# Side-chain changes in a nanobody against a Blochmannia sulfurtransferase

A single helical lysine stood out in the site on this sulfurtransferase from an unclassified Candidatus Blochmannia: it anchored much of the starting nanobody's CDR3 loop through a salt bridge and backbone hydrogen bonds. All structures were computed, and the effect of each change was deduced from the predicted interface rather than measured.

Target sequence, possibly one domain of the protein: MNKQTLKLITDSEGYLLNFNDWNEEIATLIANNDKILLKNPHWEIIYFVRSFYTKFNISPNIRLLVKKLALKYGPNKGNSIYLLRLFQNNEIAREIAKISGLPKPKKCL

Starting nanobody: EVQLQASGGGLVQAGGSLRLSCAASGSIYGLYPMAWYRQSPGKERELVAKSVGPLTDYADSVKGRFTISNDAAKNTVDLQMNSLKPEDTAVYYCNADDLLDFDTPLGEGGVWGQGTQVTVSS

The predicted pose of the binder on its target:
């Protein structure tokens, strides 16, 4: 898949139009557009939030995401400093949702 | 519900190789983090290798010697163990984590296979 094909399946803000069209190649292209090279720590977060969306049908806000990551993987991975280092965006929850093929979060708060 | 069956254990001399296989009763590709754990007598169960999507991760003690791989066609998660040492002697368990259970720490829940004994003689 290339950048031109990606534009056909994303909205004007770069969010994937259909959750079930997502794959690892699509995630990588979206992340590269935002200057993020996906590595093992990113994939762990990505699959976690995709499972969260499958169960709850919402994109998690940063507070809830940090809490659930801390319970699942421990406090060293369940904190905003760790996530900011990985995803490099003050709107961390939105960046994670975009790369993970989730819809744009409706409320940050 | 997914059920797991581990196989491939046995007796091998130090320096040898074994391949463990974990067969699942339902589709596991891309839905469940899969992992291999091991437990030696008198010790706590420890993570050996895990896989989800393109992610693979290994305990420091097995890096470079063990390789975890998925086979979607066979619905299996395999652990190739090379350059085996007596310290690798343990019962090996496969685990399919439940990412839908967000309140249970990794390695404490999900579905577990029966153990398979690996014994490495000197």
């Amino acid at each position: 898949m290339n950048k031109q094909t990606l534009k056909l399946i994303t909205d004007s803000e770069g969010y994937l139009l259909n959750f079930n069209d997502w794959n690892e190649e699509i995630a990588t292209l979206i992340a590269n557009n935002d200057k993020i090279l996906l590595k093992n720590p990113h994939w762990e977060i990505i699959y976690f939030v995709r499972s969260f969306y499958t169960k709850f049908n919402i994109s998690p806000n940063i507070r809830l995401l940090v809490k659930k990551l801390a319970l699942k993987y421990g406090p060293n991975k369940g904190n905003s400093i760790y996530l900011l280092r990985l995803f490099q965006n003050n709107e961390i929850a939105r960046e994670i949702a975009k790369i993970s093929g989730l819809p744009k979060p409706k409320k940050c708060l | 519900e997914v059920q797991l069956q581990a196989s491939g254990g046995g007796l091998v001399q130090a320096g040898g190789s074994l391949r463990l296989s974990c067969a699942a009763s339902g589709s596991i590709y891309g839905l469940y983090p899969m992992a291999w754990y091991r437990q030696s007598p008198g010790k706590e169960r420890e993570l050996v290798a895990k896989s989800v999507g393109p992610l693979t991760d290994y305990a420091d003690s097995v890096k470079g010697r063990f390789t975890i791989s998925n086979d979607a066609a066979k619905n299996t998660v395999d652990l190739q163990m090379n350059s085996l040492k007596p310290e690798d002697t343990a019962v090996y368990y496969c685990n399919a984590d439940d990412l839908l259970d967000f309140d249970t720490p990794l390695g404490e829940g999900g579905v577990w296979g029966q153990g398979t004994q690996v014994t490495v003689s000197s």

Residues were numbered sequentially along each chain, not by an antibody scheme. The lysine was target K72. Binder CDR3 also covered target F48, F52 and F56, while CDR2 lay against target N40, W43, E44 and Y47. Each change was made to the binder, starting from the best design so far.

## 1. F102I

Following F102I, the binder was predicted to bind more weakly than the starting design. In CDR3, F102 had rested against target F48, S51, F52, K55 and F56, whereas the variant could not be placed with confidence. A smaller, branched side chain probably matched this aromatic patch less well than a flat ring.

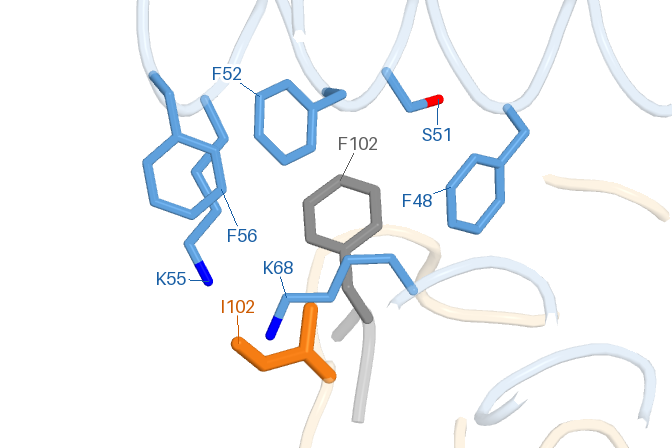
F102I overlaid on the earlier pose near target F48, F52 and F56, with the old side chain gray, the new one orange and target residues blue. In every panel, a dashed line is a polar contact in that particular model; a bond that most other predictions lack is treated as absent in the text.

## 2. G53D

With G53D, the modelled binder appeared to bind less tightly. G53 in CDR2 had only grazed target Y47, and the aspartate variant had no reliable pose. Adding a side chain may have crowded the loop or disfavored a backbone shape open to glycine.

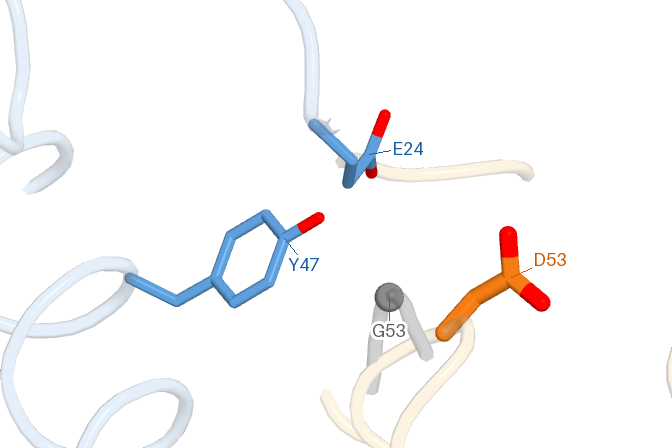
G53D overlaid on the earlier pose beside target E24 and Y47.

## 3. G53A

G53A was also predicted to hinder binding. Alanine added just a methyl group near target Y47, yet the pose again became uncertain. This suggested that aspartate's charge had not been the only difficulty.

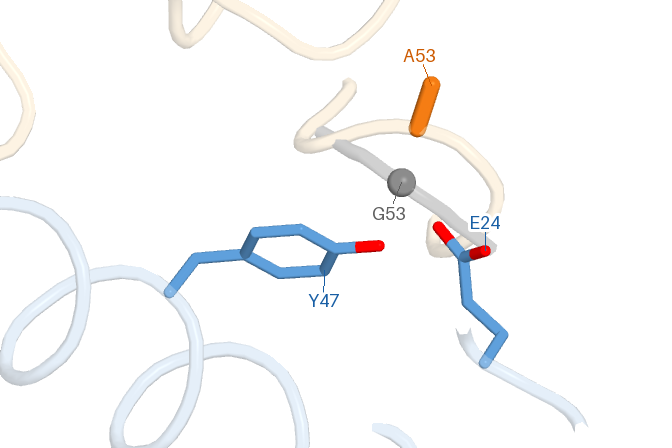
G53A overlaid on the earlier pose beside target E24 and Y47.

## 4. D97V

The D97V variant was compared with the starting design, and its predicted binding was judged worse. D97 in CDR3 had formed a salt bridge with target K72. Valine could not pair with that charge, a plausible reason why no dependable pose emerged.

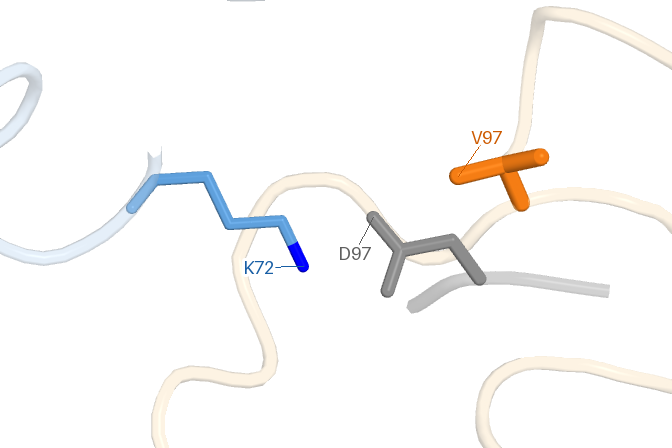
D97V shown with target K72.

## 5. P54L

Following P54L, computed binding was weaker. P54 in CDR2 had nestled against target E24, W43 and Y47, but the variant's placement was uncertain. Proline both restrains a loop and fits compactly against aromatic rings, and leucine may have done neither.

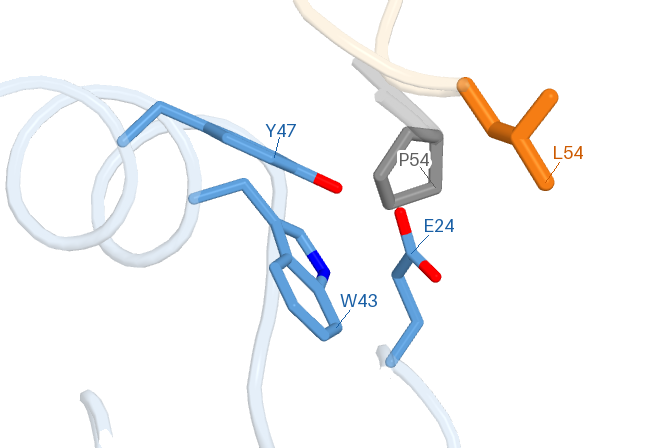
P54L overlaid on the earlier pose among target E24, W43 and Y47.

## 6. F102Y

With F102Y, the binder was expected to bind less tightly. Tyrosine retained the ring that had met target F48, F52 and F56, but gave no trustworthy pose. Taken with the isoleucine result, this suggested that the patch suited phenylalanine's shape and poorly accommodated an added hydroxyl.

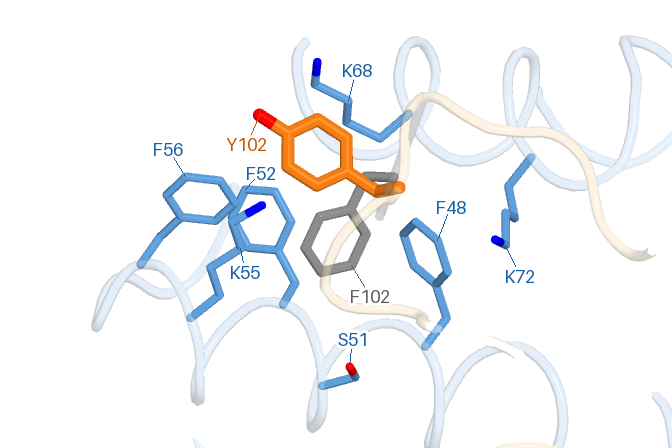
F102Y shown with target F48, S51, F52, K55, F56, K68 and K72.

## 7. L100Q

L100Q was predicted to help binding, and it was carried forward. L100 in CDR3 had lain against target S51 and K55, with a backbone hydrogen bond to K55. Glutamine kept both interactions with K55 but no longer packed against S51, while binder L99 gained contact with target F48. A polar side chain may have better suited the position beside a charged lysine.

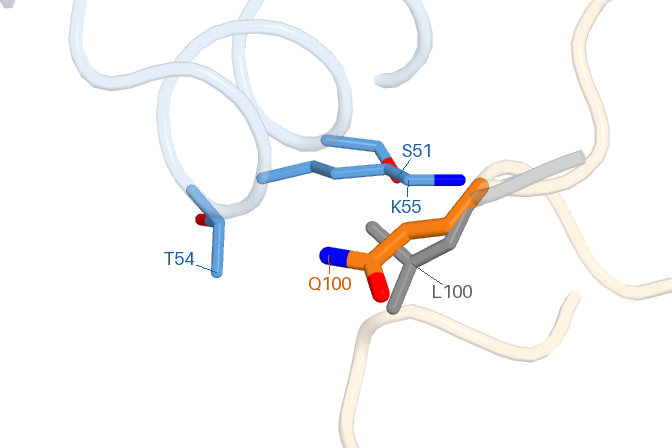
L100Q shown with target S51, T54 and K55.

## 8. P105A

The P105A variant was compared with the best design so far, now containing L100Q, and its predicted binding was judged about equivalent. Both residues at this CDR3 position merely brushed target L71 and K72. Binder L99 gained a backbone hydrogen bond to target S51 without evident benefit, and proline was retained.

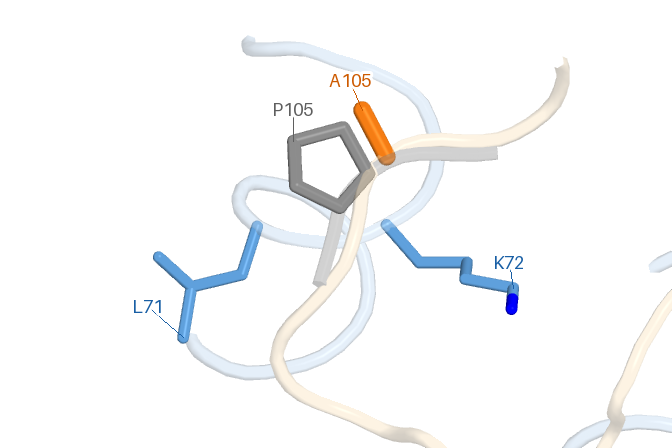
P105A shown with target L71 and K72.

## 9. G53S

Following G53S, the binder was predicted to bind more weakly. Glycine had lightly touched target E24 and Y47, and serine left the pose unresolved. A small polar side chain thus fared like alanine and aspartate, consistent with a need for glycine itself.

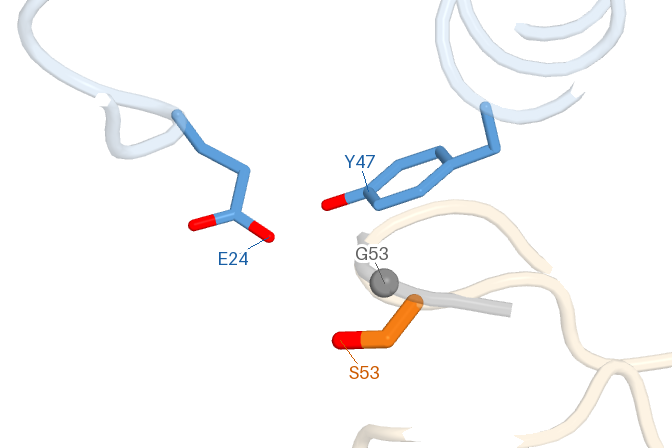
G53S overlaid on the earlier pose beside target E24 and Y47.

## 10. L31N

With L31N, the modelled binder appeared to bind about as tightly as before. Neither leucine nor asparagine at this CDR1 position made a persistent target contact, which probably explained why polarity mattered little. The change was not kept.

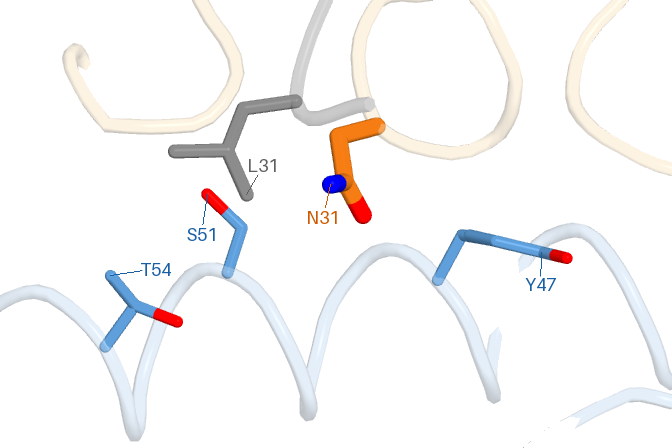
L31N shown with target Y47, S51 and T54.

## 11. L55A

L55A was predicted to help binding greatly, and it joined L100Q in the best design so far. L55 in CDR2 had contacted target N40, W43 and E44, whereas alanine reached only N40. Elsewhere, binder Y29 gained a hydrogen bond and packing with target E24, and binder V52 came against target E44. Removing bulk may have let CDR1 and CDR2 settle more favorably, outweighing the contacts lost.

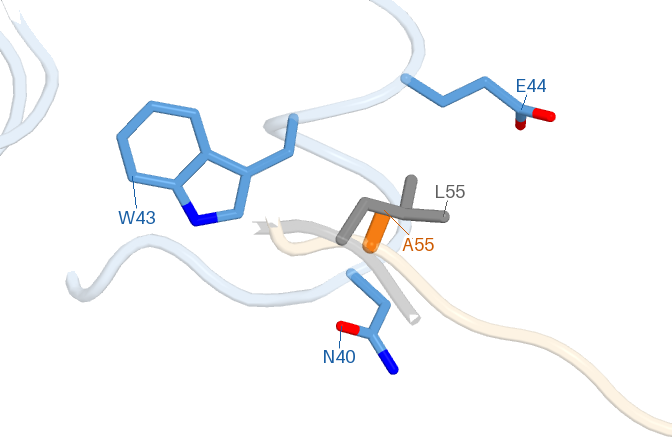
L55A shown with target N40, W43 and E44.

## 12. P33I

The P33I variant was judged far better in predicted binding than the best design so far, and the change was adopted. P33 in CDR1 had scarcely reached target Y73, while isoleucine packed against it. The larger hydrophobic side chain probably filled space beside that ring. Binder P54 also firmed up its contact with target Y47, although binder D98 lost its backbone hydrogen bond to target K72 and binder L99 its packing with target S51.

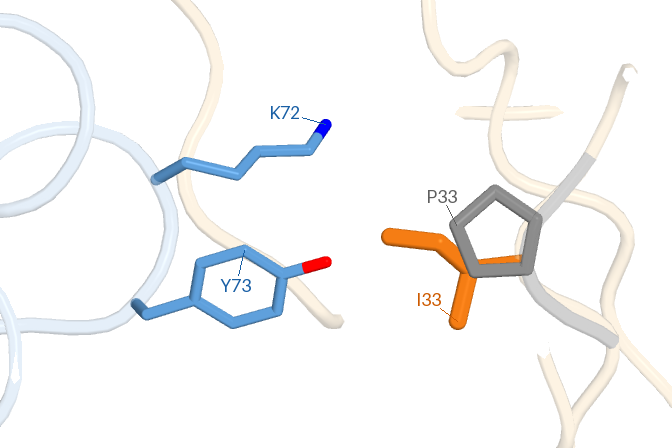
P33I shown with target K72 and Y73.

## 13. D101E

Following D101E, predicted binding was about as strong as with L100Q/L55A/P33I alone. Both acidic residues at this CDR3 position made a backbone hydrogen bond to target K72, an interaction unlikely to depend on side-chain length. Aspartate was retained.

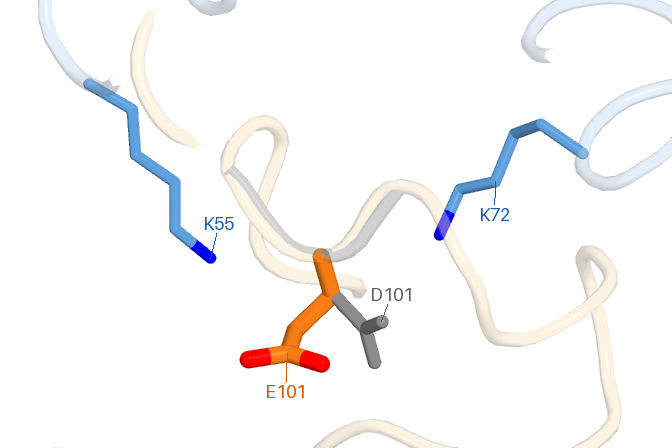
D101E shown with target K55 and K72.

## 14. T104S

With T104S, the binder was expected to bind about as tightly, and the change was not adopted. Serine preserved this CDR3 position's backbone hydrogen bond to target K72. Binder F102 gained a backbone hydrogen bond to target K68 and binder P105 packed against target L71, but these additions brought no clear advantage.

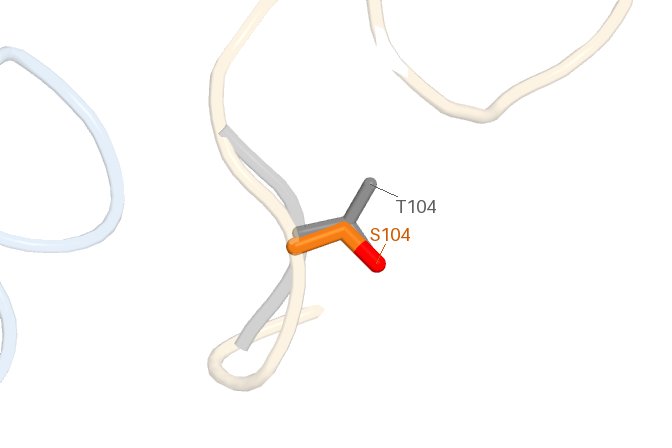
T104S, with no target residue near enough to be drawn.

## 15. G53V

G53V was predicted to hinder binding severely. Glycine had made only glancing contact with target Y47, and the valine variant could not be positioned reliably. Valine's branching close to the backbone probably aggravated the crowding or strain suspected for the other replacements.

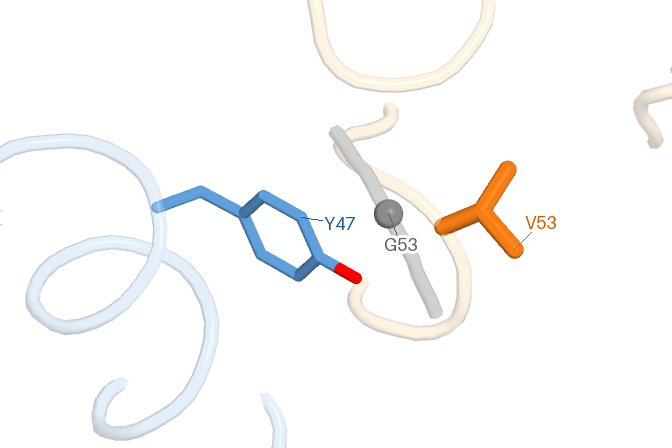
G53V overlaid on the earlier pose beside target Y47.

## 16. T56I

The T56I variant was compared with the best design so far, and its computed binding was judged about the same. The backbone hydrogen bond from this CDR2 position to target N40 persisted, so threonine's hydroxyl appeared dispensable. Binder A55 gained contact with target E44, but the change was not carried forward.

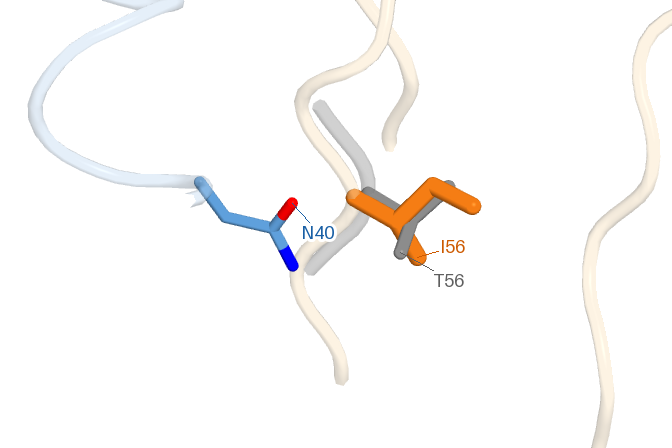
T56I shown with target N40.

## 17. P54I

Following P54I, the binder was predicted to bind far more weakly. Proline had fitted against target E24, W43 and Y47, and isoleucine yielded no credible pose. As with leucine, hydrophobicity apparently could not substitute for proline's compact ring and backbone restraint.

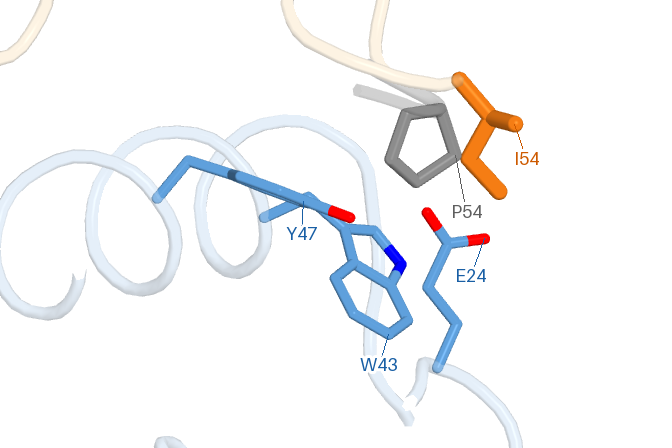
P54I overlaid on the earlier pose among target E24, W43 and Y47.

## 18. L99K

With L99K, the modelled binder appeared to bind less tightly, and leucine was retained. L99 in CDR3 had by then only skimmed target Y47 and S51, and lysine skimmed S51 alone. Farther away, binder Y29 lost its hydrogen bond and packing with target E24, binder V52 left target E44, and binder D57 approached the like-charged E44. These shifts suggested a less favorable seating, though the local contacts did not explain how lysine caused it.

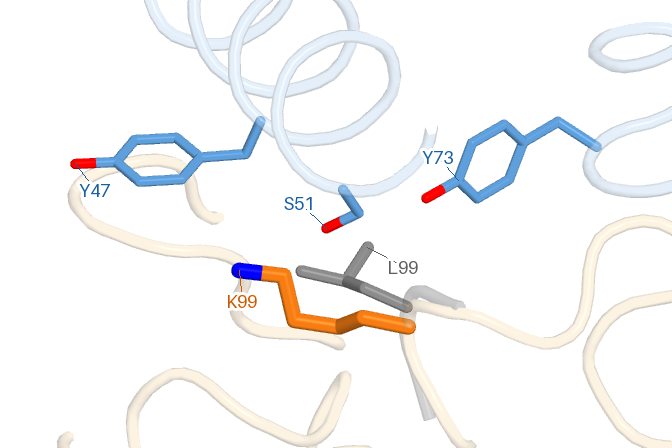
L99K shown with target Y47, S51 and Y73.

## What the predictions favored

The best design overall carried P33I/L55A/L100Q. It had a confidently modelled interface and was predicted to bind far better than the starting nanobody.

Final sequence: EVQLQASGGGLVQAGGSLRLSCAASGSIYGLYIMAWYRQSPGKERELVAKSVGPATDYADSVKGRFTISNDAAKNTVDLQMNSLKPEDTAVYYCNADDLQDFDTPLGEGGVWGQGTQVTVSS

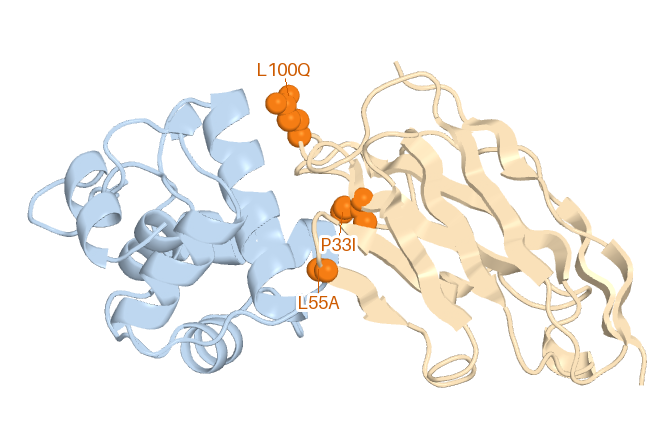
The final complex, with the target pale blue, the binder pale orange and the side chains that differ from the start as orange spheres.

In CDR3, the predictions favored phenylalanine at binder position 102 against target F48, F52 and F56, and aspartate at 97 opposite target K72. Binder positions 101, 104 and 106 held K72 through backbone hydrogen bonds, and the first two tolerated conservative changes. Glutamine was preferred to leucine at 100, beside target K55. The salt bridges from binder D103 to target K68 and from binder K50 to target E44 were present in both the starting and final designs but were not tested.

In CDR2, the predictions favored compact residues: glycine at 53, proline at 54 against target W43 and Y47, and alanine at 55 beside target N40. In CDR1, they favored hydrophobic isoleucine at 33 against target Y73, with binder Y29 reaching target E24.

The changes to avoid, on these predictions, were any side chain at binder position 53, bulky aliphatic residues at 54, a return to leucine at 55, removal of the acid at 97, lysine at 99, and isoleucine or tyrosine at 102.